Student: The target is a universal stress protein from Betaproteobacteria: MFQHLLLPVDGSPLSEAAFSKALVFAREARARVTVIRVIPDFHVYTYQVELLADTRTRFVQEATRNAAEYLRTLAAEAEAADVSCETLSVIHDHPYEAIIQAAQERACDLIVMASHGRRGLQGVLIGSETNKVLTHSTIPVLVYR

The starting design is a minibinder of 67 residues: MDEKIEKLVKEFGLNEEQKKELEKYYEDYKKEGALALWPLIEYISKAAGKSLAEVAEIIFDIFEEAQ

Modelled complex:
């Protein structure tokens, strides 16, 4: 019996559809949800790392603020559906690792996610991060297409 | 004939017309794996009048897809 769902989101239409469908699932199961947004880390590919350290800090802070605002809109949707919802943003270069790690740390028992994210709009059947979650997850994964 | 189809029919009390429709969703699942699992769960939920969560739990048990 599922009790705690992890719901990755990236702002794409398909991820938002997956999130909305997962709320129906969670309400029926009387499960709580954690919504996770993975923020890519800021990287400098050149020699000026020290000069750009303050820029990285501001970039990460702005991305985190934007993610928090986005996650609040999703939490409001969950509240409207009478689903207990926590939000989480994580800075990580590998979304699938962050997703699996969050599921483990929060003792989630199901991951519900879209088949692809923003980059998978050309009829690609499964995005690379979703495929990696399916491959590496130790808990069940439901994929919305 | 796949034993998983018969388990699903028995578990959810599906009639013959529902079984025929289930077979279509199951064939998609056999071809596409996880990408086709959600539509299968939705069909059974509607056909059996059971929640998506209850259906999913039973399907993961029958299919051992939790791996």
């Amino acid at each position: 019996m599922f009790q705690h769902l992890l719901l990755p989101v990236d702002g794409s239409p398909l991820s938002e559809a997956a999130f909305s469908k997962a709320l129906v699932f969670a309400r029926e199961a009387r499960a709580r949800v954690t919504v996770i947004r993975v923020i890519p880390d800021f990287h400098v590919y050149t020699y000026q790392v020290e000069l750009l350290a303050d820029t990285r800090t501001r970039f990460v802070q702005e991305a985190t603020r934007n993610a928090a605002e986005y996650l609040r809109t999703l939490a409001a949707e969950a509240e409207a559906a009478d689903v207990s919802c926590e939000t989480l943003s994580v800075i990580h270069d590998h979304p699938y690792e962050a997703i699996i790690q969050a599921a483990q740390e929060r003792a989630c028992d199901l991951i519900v996610m879209a088949s692809h994210g923003r980059r998978g709009l050309q009829g690609v059947l499964i995005g690379s991060e979703t495929n990696k979650v399916l491959t590496h997850s130790t808990i069940p994964v439901l994929v919305y297409r | 004939m796949d034993e998983k189809i018969e388990k699903l029919v028995k578990e959810f009390g599906l009639n013959e017309e529902q079984k025929k429709e289930l077979e279509k969703y199951y064939e998609d699942y056999k071809k596409e794996g996880a990408l086709a699992l959600w539509p299968l769960i939705e069909y059974i939920s509607k056909a059996a009048g059971k929640s998506l969560a209850e259906v999913a739990e039973i399907i993961f048990d029958i299919f051992e897809e939790a791996q």

Where do they meet?

Tutor: The binder covers a largely hydrophobic patch, made of the target's strand residues V112, L142 and Y144, its helix residues F25 and A29, and loop residues including F2, I126 and P140. The target's K21, E28 and R145 add charges. Most contacts come from the binder's third and fourth helices. All structures and effects on binding here are computed, and none has been tested by experiment.

Student: What does F60H do in the binder's fourth helix?

Tutor: It is computed to be strongly unfavorable. F60 rests against the target's F2, P140 and L142, whereas the histidine mutant has no reliable bound arrangement. Histidine keeps a ring, but a smaller, more polar one that probably suits these nonpolar neighbors poorly. F60 stays.

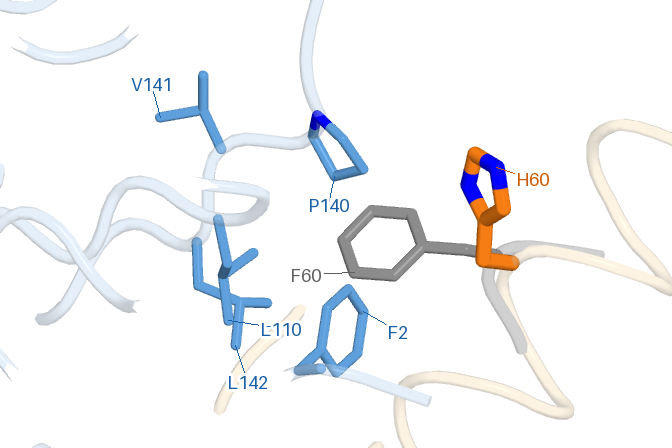
F60H is overlaid on the earlier pose near target F2, P140 and L142, with the old side chain gray, the new one orange and target residues blue. These views use one predicted model apiece and draw its polar contacts as dashes; a bond that most other predictions lack is treated as absent in the text.

Student: How about A53I, in the same helix?

Tutor: This substitution is computed to be unfavorable by a wide margin. A53 touches the target's F25 and A29, and with isoleucine the binder cannot be placed with confidence. Isoleucine branches right beside the backbone, so it may be too bulky where the two helices meet.

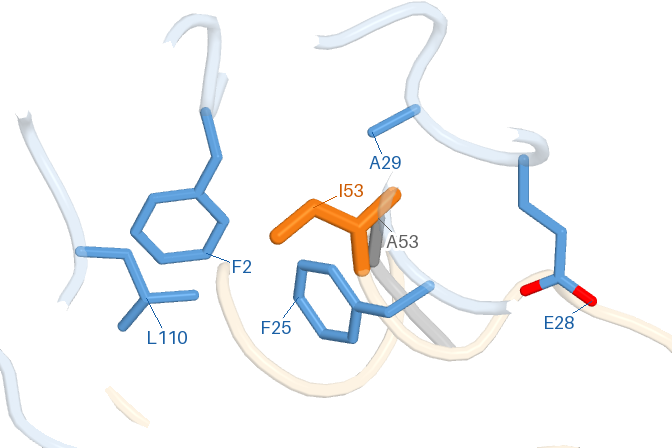
A53I is laid onto the earlier pose beside target F25, E28 and A29.

Student: And reversing a charge in the second helix, with E32R?

Tutor: The reversal is computed to be highly unfavorable. E32 forms a salt bridge with the target's R145, while the mutant's position on the target is uncertain. Arginine would put two positive charges together, likely turning attraction into repulsion.

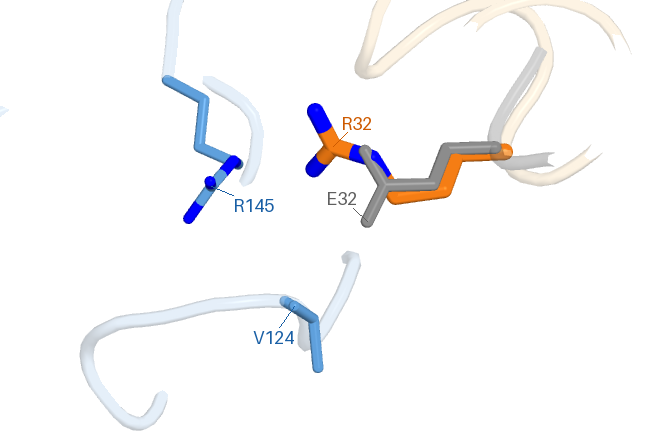
E32R is shown with target V124 and R145.

Student: What happens with W38E, in the third helix?

Tutor: It is computed to be very unfavorable. W38 spreads across the target's K21, V112, L142 and Y144, and no dependable complex emerges with glutamate. An acid might seem a partner for K21, but it presumably cannot replace a broad ring covering hydrophobic strand residues.

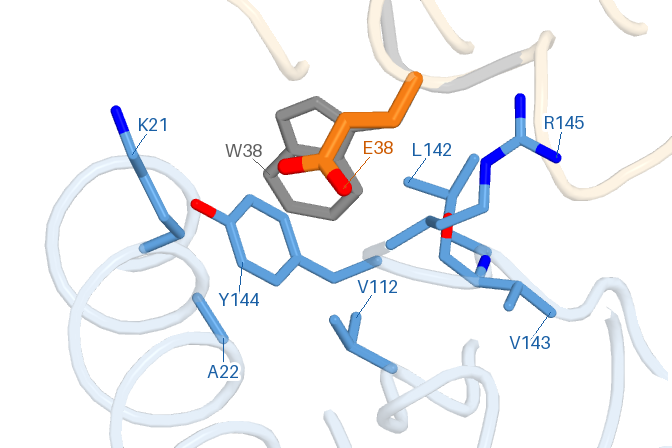
W38E is superimposed on the earlier pose among target K21, V112, L142 and Y144.

Student: How does L35E fare, a turn earlier?

Tutor: This mutant is also computed to be strongly unfavorable. L35 lies against the target's L125, I126 and R145, but the glutamate version finds no clear placement. The cost of holding a charge beside nonpolar loop residues may outweigh any attraction to R145.

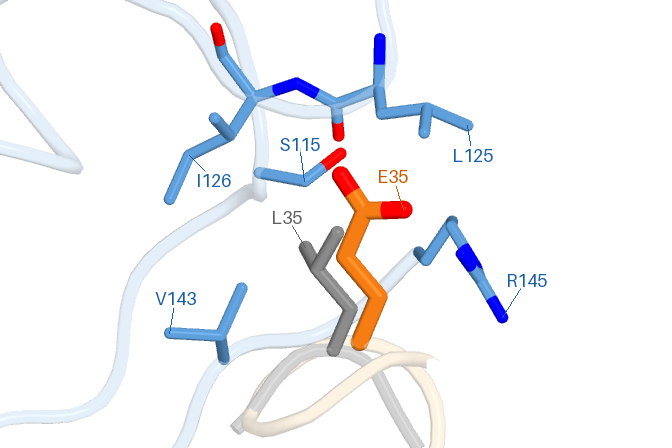
L35E is overlaid on the earlier pose next to target L125, I126 and R145.

Student: Back in the fourth helix, what about A56N?

Tutor: Asparagine there is computed to be markedly unfavorable. A56 sits against the target's F25, and the mutant gives no trustworthy pose to inspect. A larger, polar side chain probably lacks both room and hydrogen-bond partners. The starting sequence remains the best design so far.

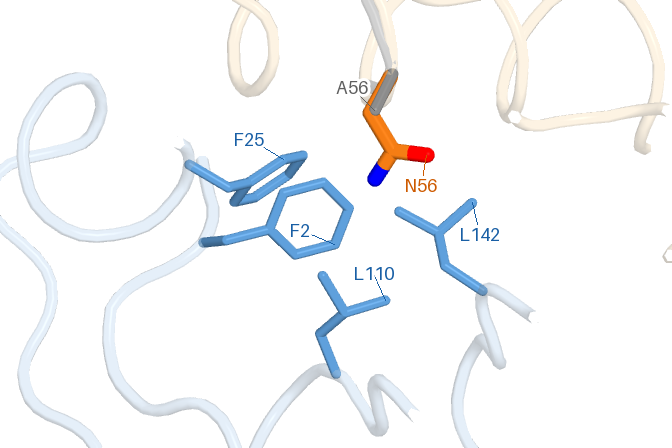
A56N is laid onto the earlier pose near target F2, F25, L110 and L142.

Student: What comes of L52M, near the start of that helix?

Tutor: It is computed to be favorable, and this mutant becomes the best design so far. Like leucine, methionine contacts the target's F25 and has a backbone hydrogen bond to E28. Its flexible, unbranched chain may settle more easily against the ring, though the unchanged contacts do not explain the gain. Elsewhere, the salt bridge between binder E42 and target K21 disappears, which suggests that this pair is dispensable.

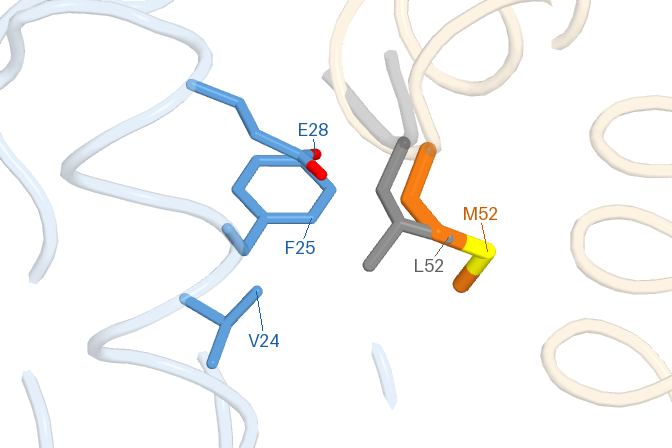
L52M appears beside target V24, F25 and E28.

Student: With M52 in place, what does E17S do?

Tutor: It is computed to be about neutral, so it is not carried forward. This position is in the binder's second helix, and neither glutamate nor serine makes a lasting contact with the target, which fits the lack of effect.

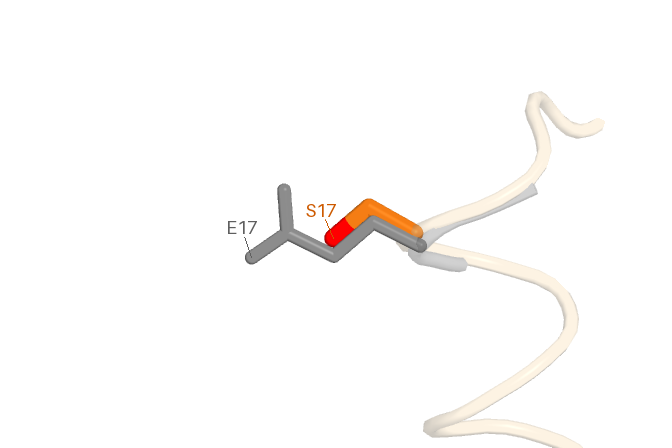
E17S is shown with no target residue near enough to draw.

Student: And A56W?

Tutor: Tryptophan is computed to be very unfavorable. The alanine contact with target F25 gives way to a complex too uncertain to interpret. Since both a polar amide and a large aromatic ring do badly here, limited space is the likeliest shared cause.

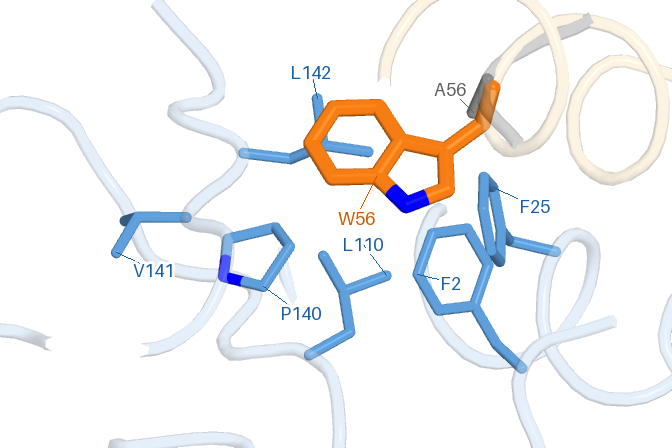
A56W is superimposed on the earlier pose among target F2, F25, L110 and L142.

Student: What about S51T, in the loop before the fourth helix?

Tutor: That substitution is computed to be favorable, and T51 joins M52 in the best design so far. Serine and threonine both lean on the target's E28. Threonine keeps the hydroxyl and adds a methyl group, which might steady the loop, but no new contact accounts for the improvement. Binder L35 also loses touch with target L125.

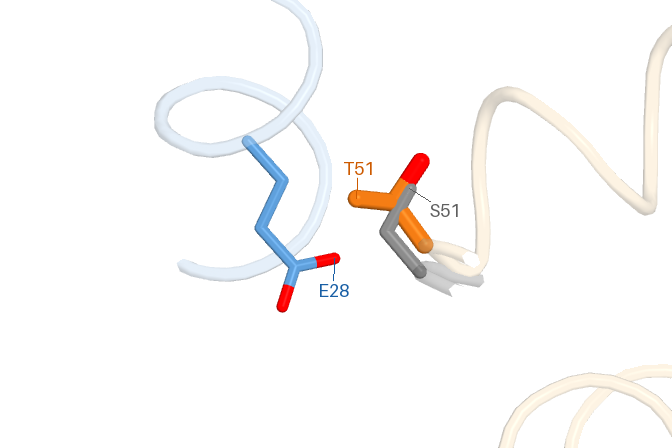
S51T is shown next to target E28.

Student: How does W38F compare with that design?

Tutor: It is computed to be unfavorable, and by a large amount. Phenylalanine still meets the target's K21, L142 and Y144, but no longer reaches V112. Binder E42 regains its salt bridge with K21, and binder M52 picks up the target's K21 and V24, yet these do not compensate. The site seems to need the full reach of tryptophan's double ring.

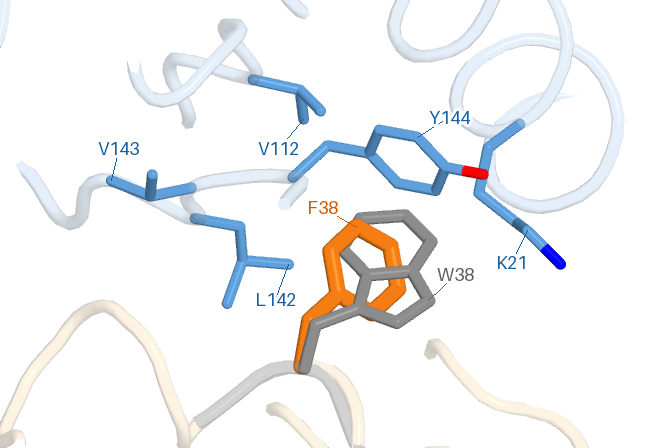
W38F appears among target K21, V112, L142 and Y144.

Student: And another aromatic exchange, F60Y?

Tutor: The added hydroxyl is computed to be highly unfavorable. Tyrosine keeps phenylalanine's contacts with the target's F2 and P140 but loses L142. Taken with histidine, this suggests that the pocket tolerates polar atoms poorly, even on a ring of similar shape.

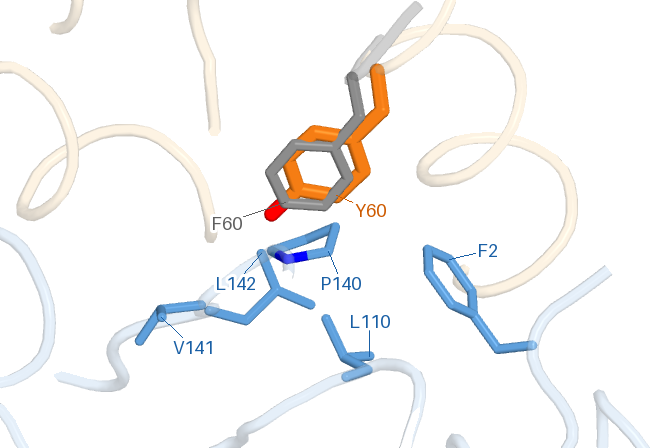
F60Y is shown with target F2, P140 and L142.

Student: What is the outcome for L35Q?

Tutor: Glutamine is computed to be strongly unfavorable. In the best design so far, L35 touches the target's I126 and R145. Q35 keeps R145 but trades I126 for L125. Because glutamine is neutral, charge alone is unlikely to explain the earlier glutamate result, and the loss of nonpolar packing could explain both.

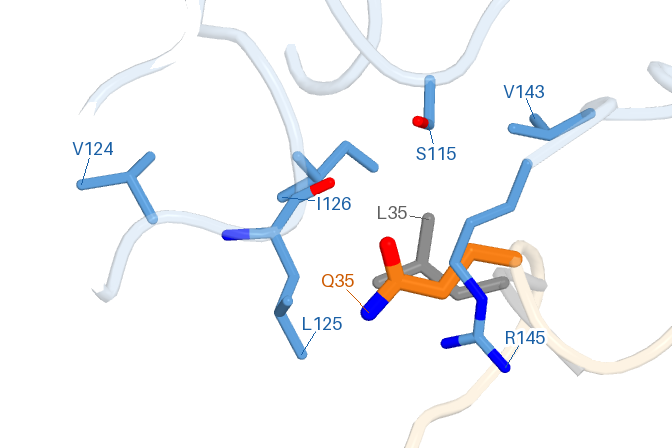
L35Q appears beside target L125, I126 and R145.

Student: What does A53K do?

Tutor: This mutant is computed to be markedly unfavorable. Where alanine fits against the target's F25 and A29, lysine leaves the binder without a well-defined docking position. As with isoleucine, the side chain may be too large, and here it would also bring a charge against a nonpolar surface.

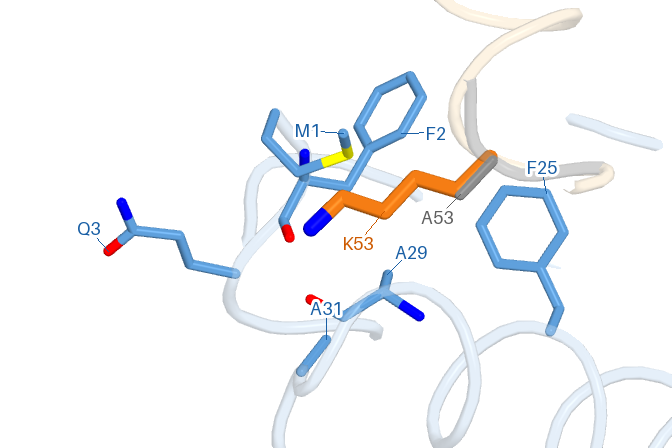
A53K is overlaid on the earlier pose near target F2, F25 and A29.

Student: And A53P, at the same position?

Tutor: Proline is computed to be favorable, and it is carried forward with T51 and M52. It retains the contacts with the target's F25 and A29 and adds E28. Proline often disrupts the middle of a helix but is well tolerated in the first turn, where this one sits. Its compact ring may fill space that isoleucine and lysine overrun, while stiffening the start of the helix.

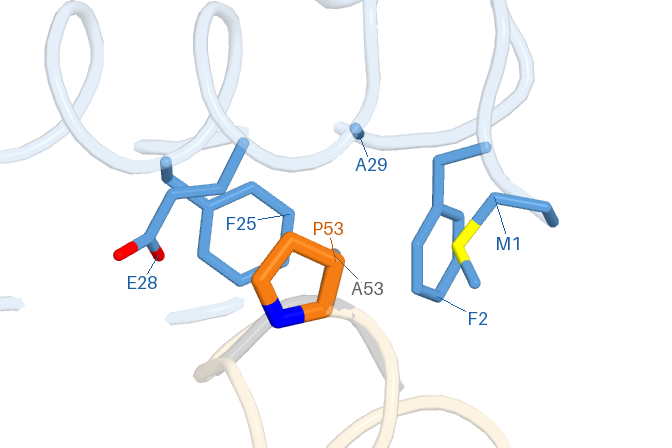
A53P is shown against target F25, E28 and A29.

Student: Starting from there, how does L35R do?

Tutor: It is computed to be unfavorable, so leucine stays. L35 nestles against the target's I126 and R145, and now also has a backbone hydrogen bond to R145. Arginine only grazes the target's S115, V143 and R145, and binder W38 loses its contact with target V112. Acidic, neutral polar and basic replacements all fall short, pointing to a need for hydrophobic packing.

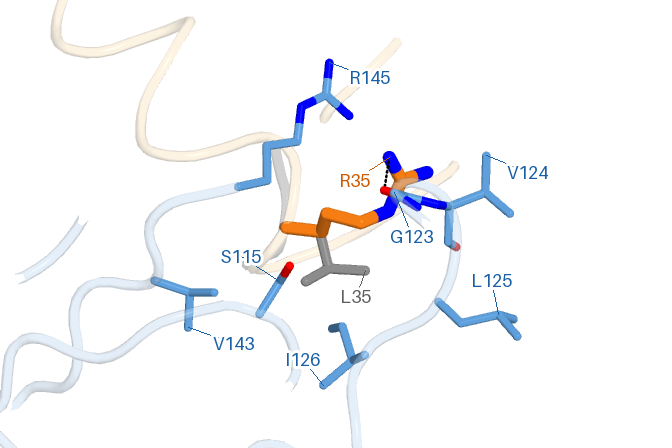
L35R appears among target S115, I126, V143 and R145.

Student: What about W38E again, now with T51, M52 and P53 present?

Tutor: Once more it is computed to be very unfavorable. Tryptophan still spans the target's K21, V112, L142 and Y144, and glutamate again yields no credible bound structure. The gains around the fourth helix apparently cannot make up for losing this ring.

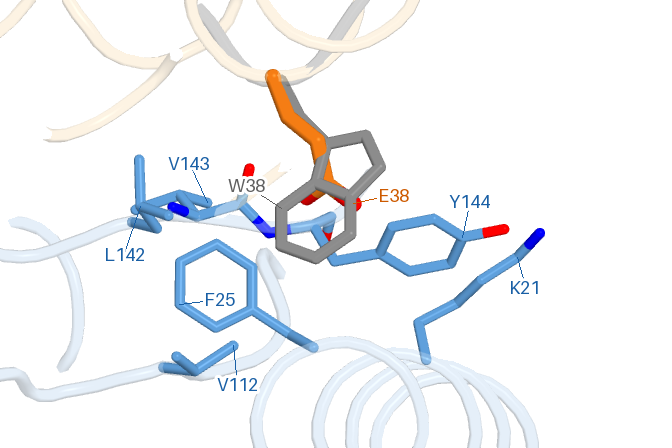
W38E is laid onto the earlier pose beside target K21, V112, L142 and Y144.

Student: Which design is best overall?

Tutor: The one combining S51T, L52M and A53P, which is computed to be far more favorable than the start and has a confidently predicted interface. Its sequence is: MDEKIEKLVKEFGLNEEQKKELEKYYEDYKKEGALALWPLIEYISKAAGKTMPEVAEIIFDIFEEAQ

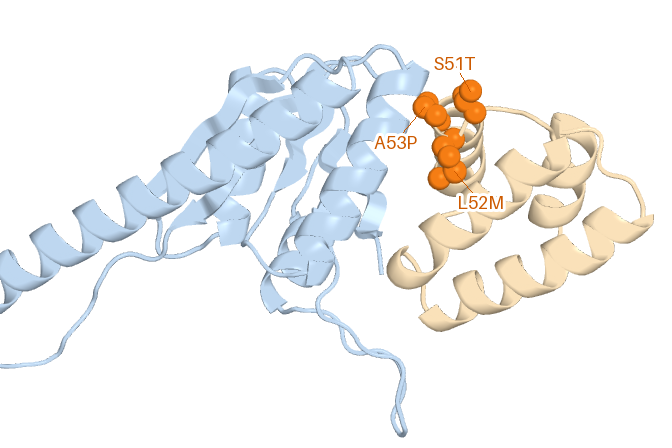
The whole final complex has the target in pale blue and the binder in pale orange, with the side chains changed by S51T, L52M and A53P as orange spheres.

Student: So what does this target want from a binder?

Tutor: The predictions favor closely fitted hydrophobic side chains at three binder positions. Tryptophan at 38 covers the target's K21, V112, L142 and Y144, phenylalanine at 60 meets its F2, L110, P140 and L142, and leucine at 35 lies against its I126 and R145. Glutamate at 32 supplies an opposite charge for R145. Binder A34, L37 and I41 add nonpolar contacts, though no mutant probes their importance.

Around the target's F25, E28 and A29, the predictions favor threonine at 51, methionine at 52, a compact proline at 53 and a small alanine at 56. They argue against long or branched side chains at 53, enlarging 56, polar groups at 35 or 60, a smaller ring or an acid at 38, and a positive charge at 32.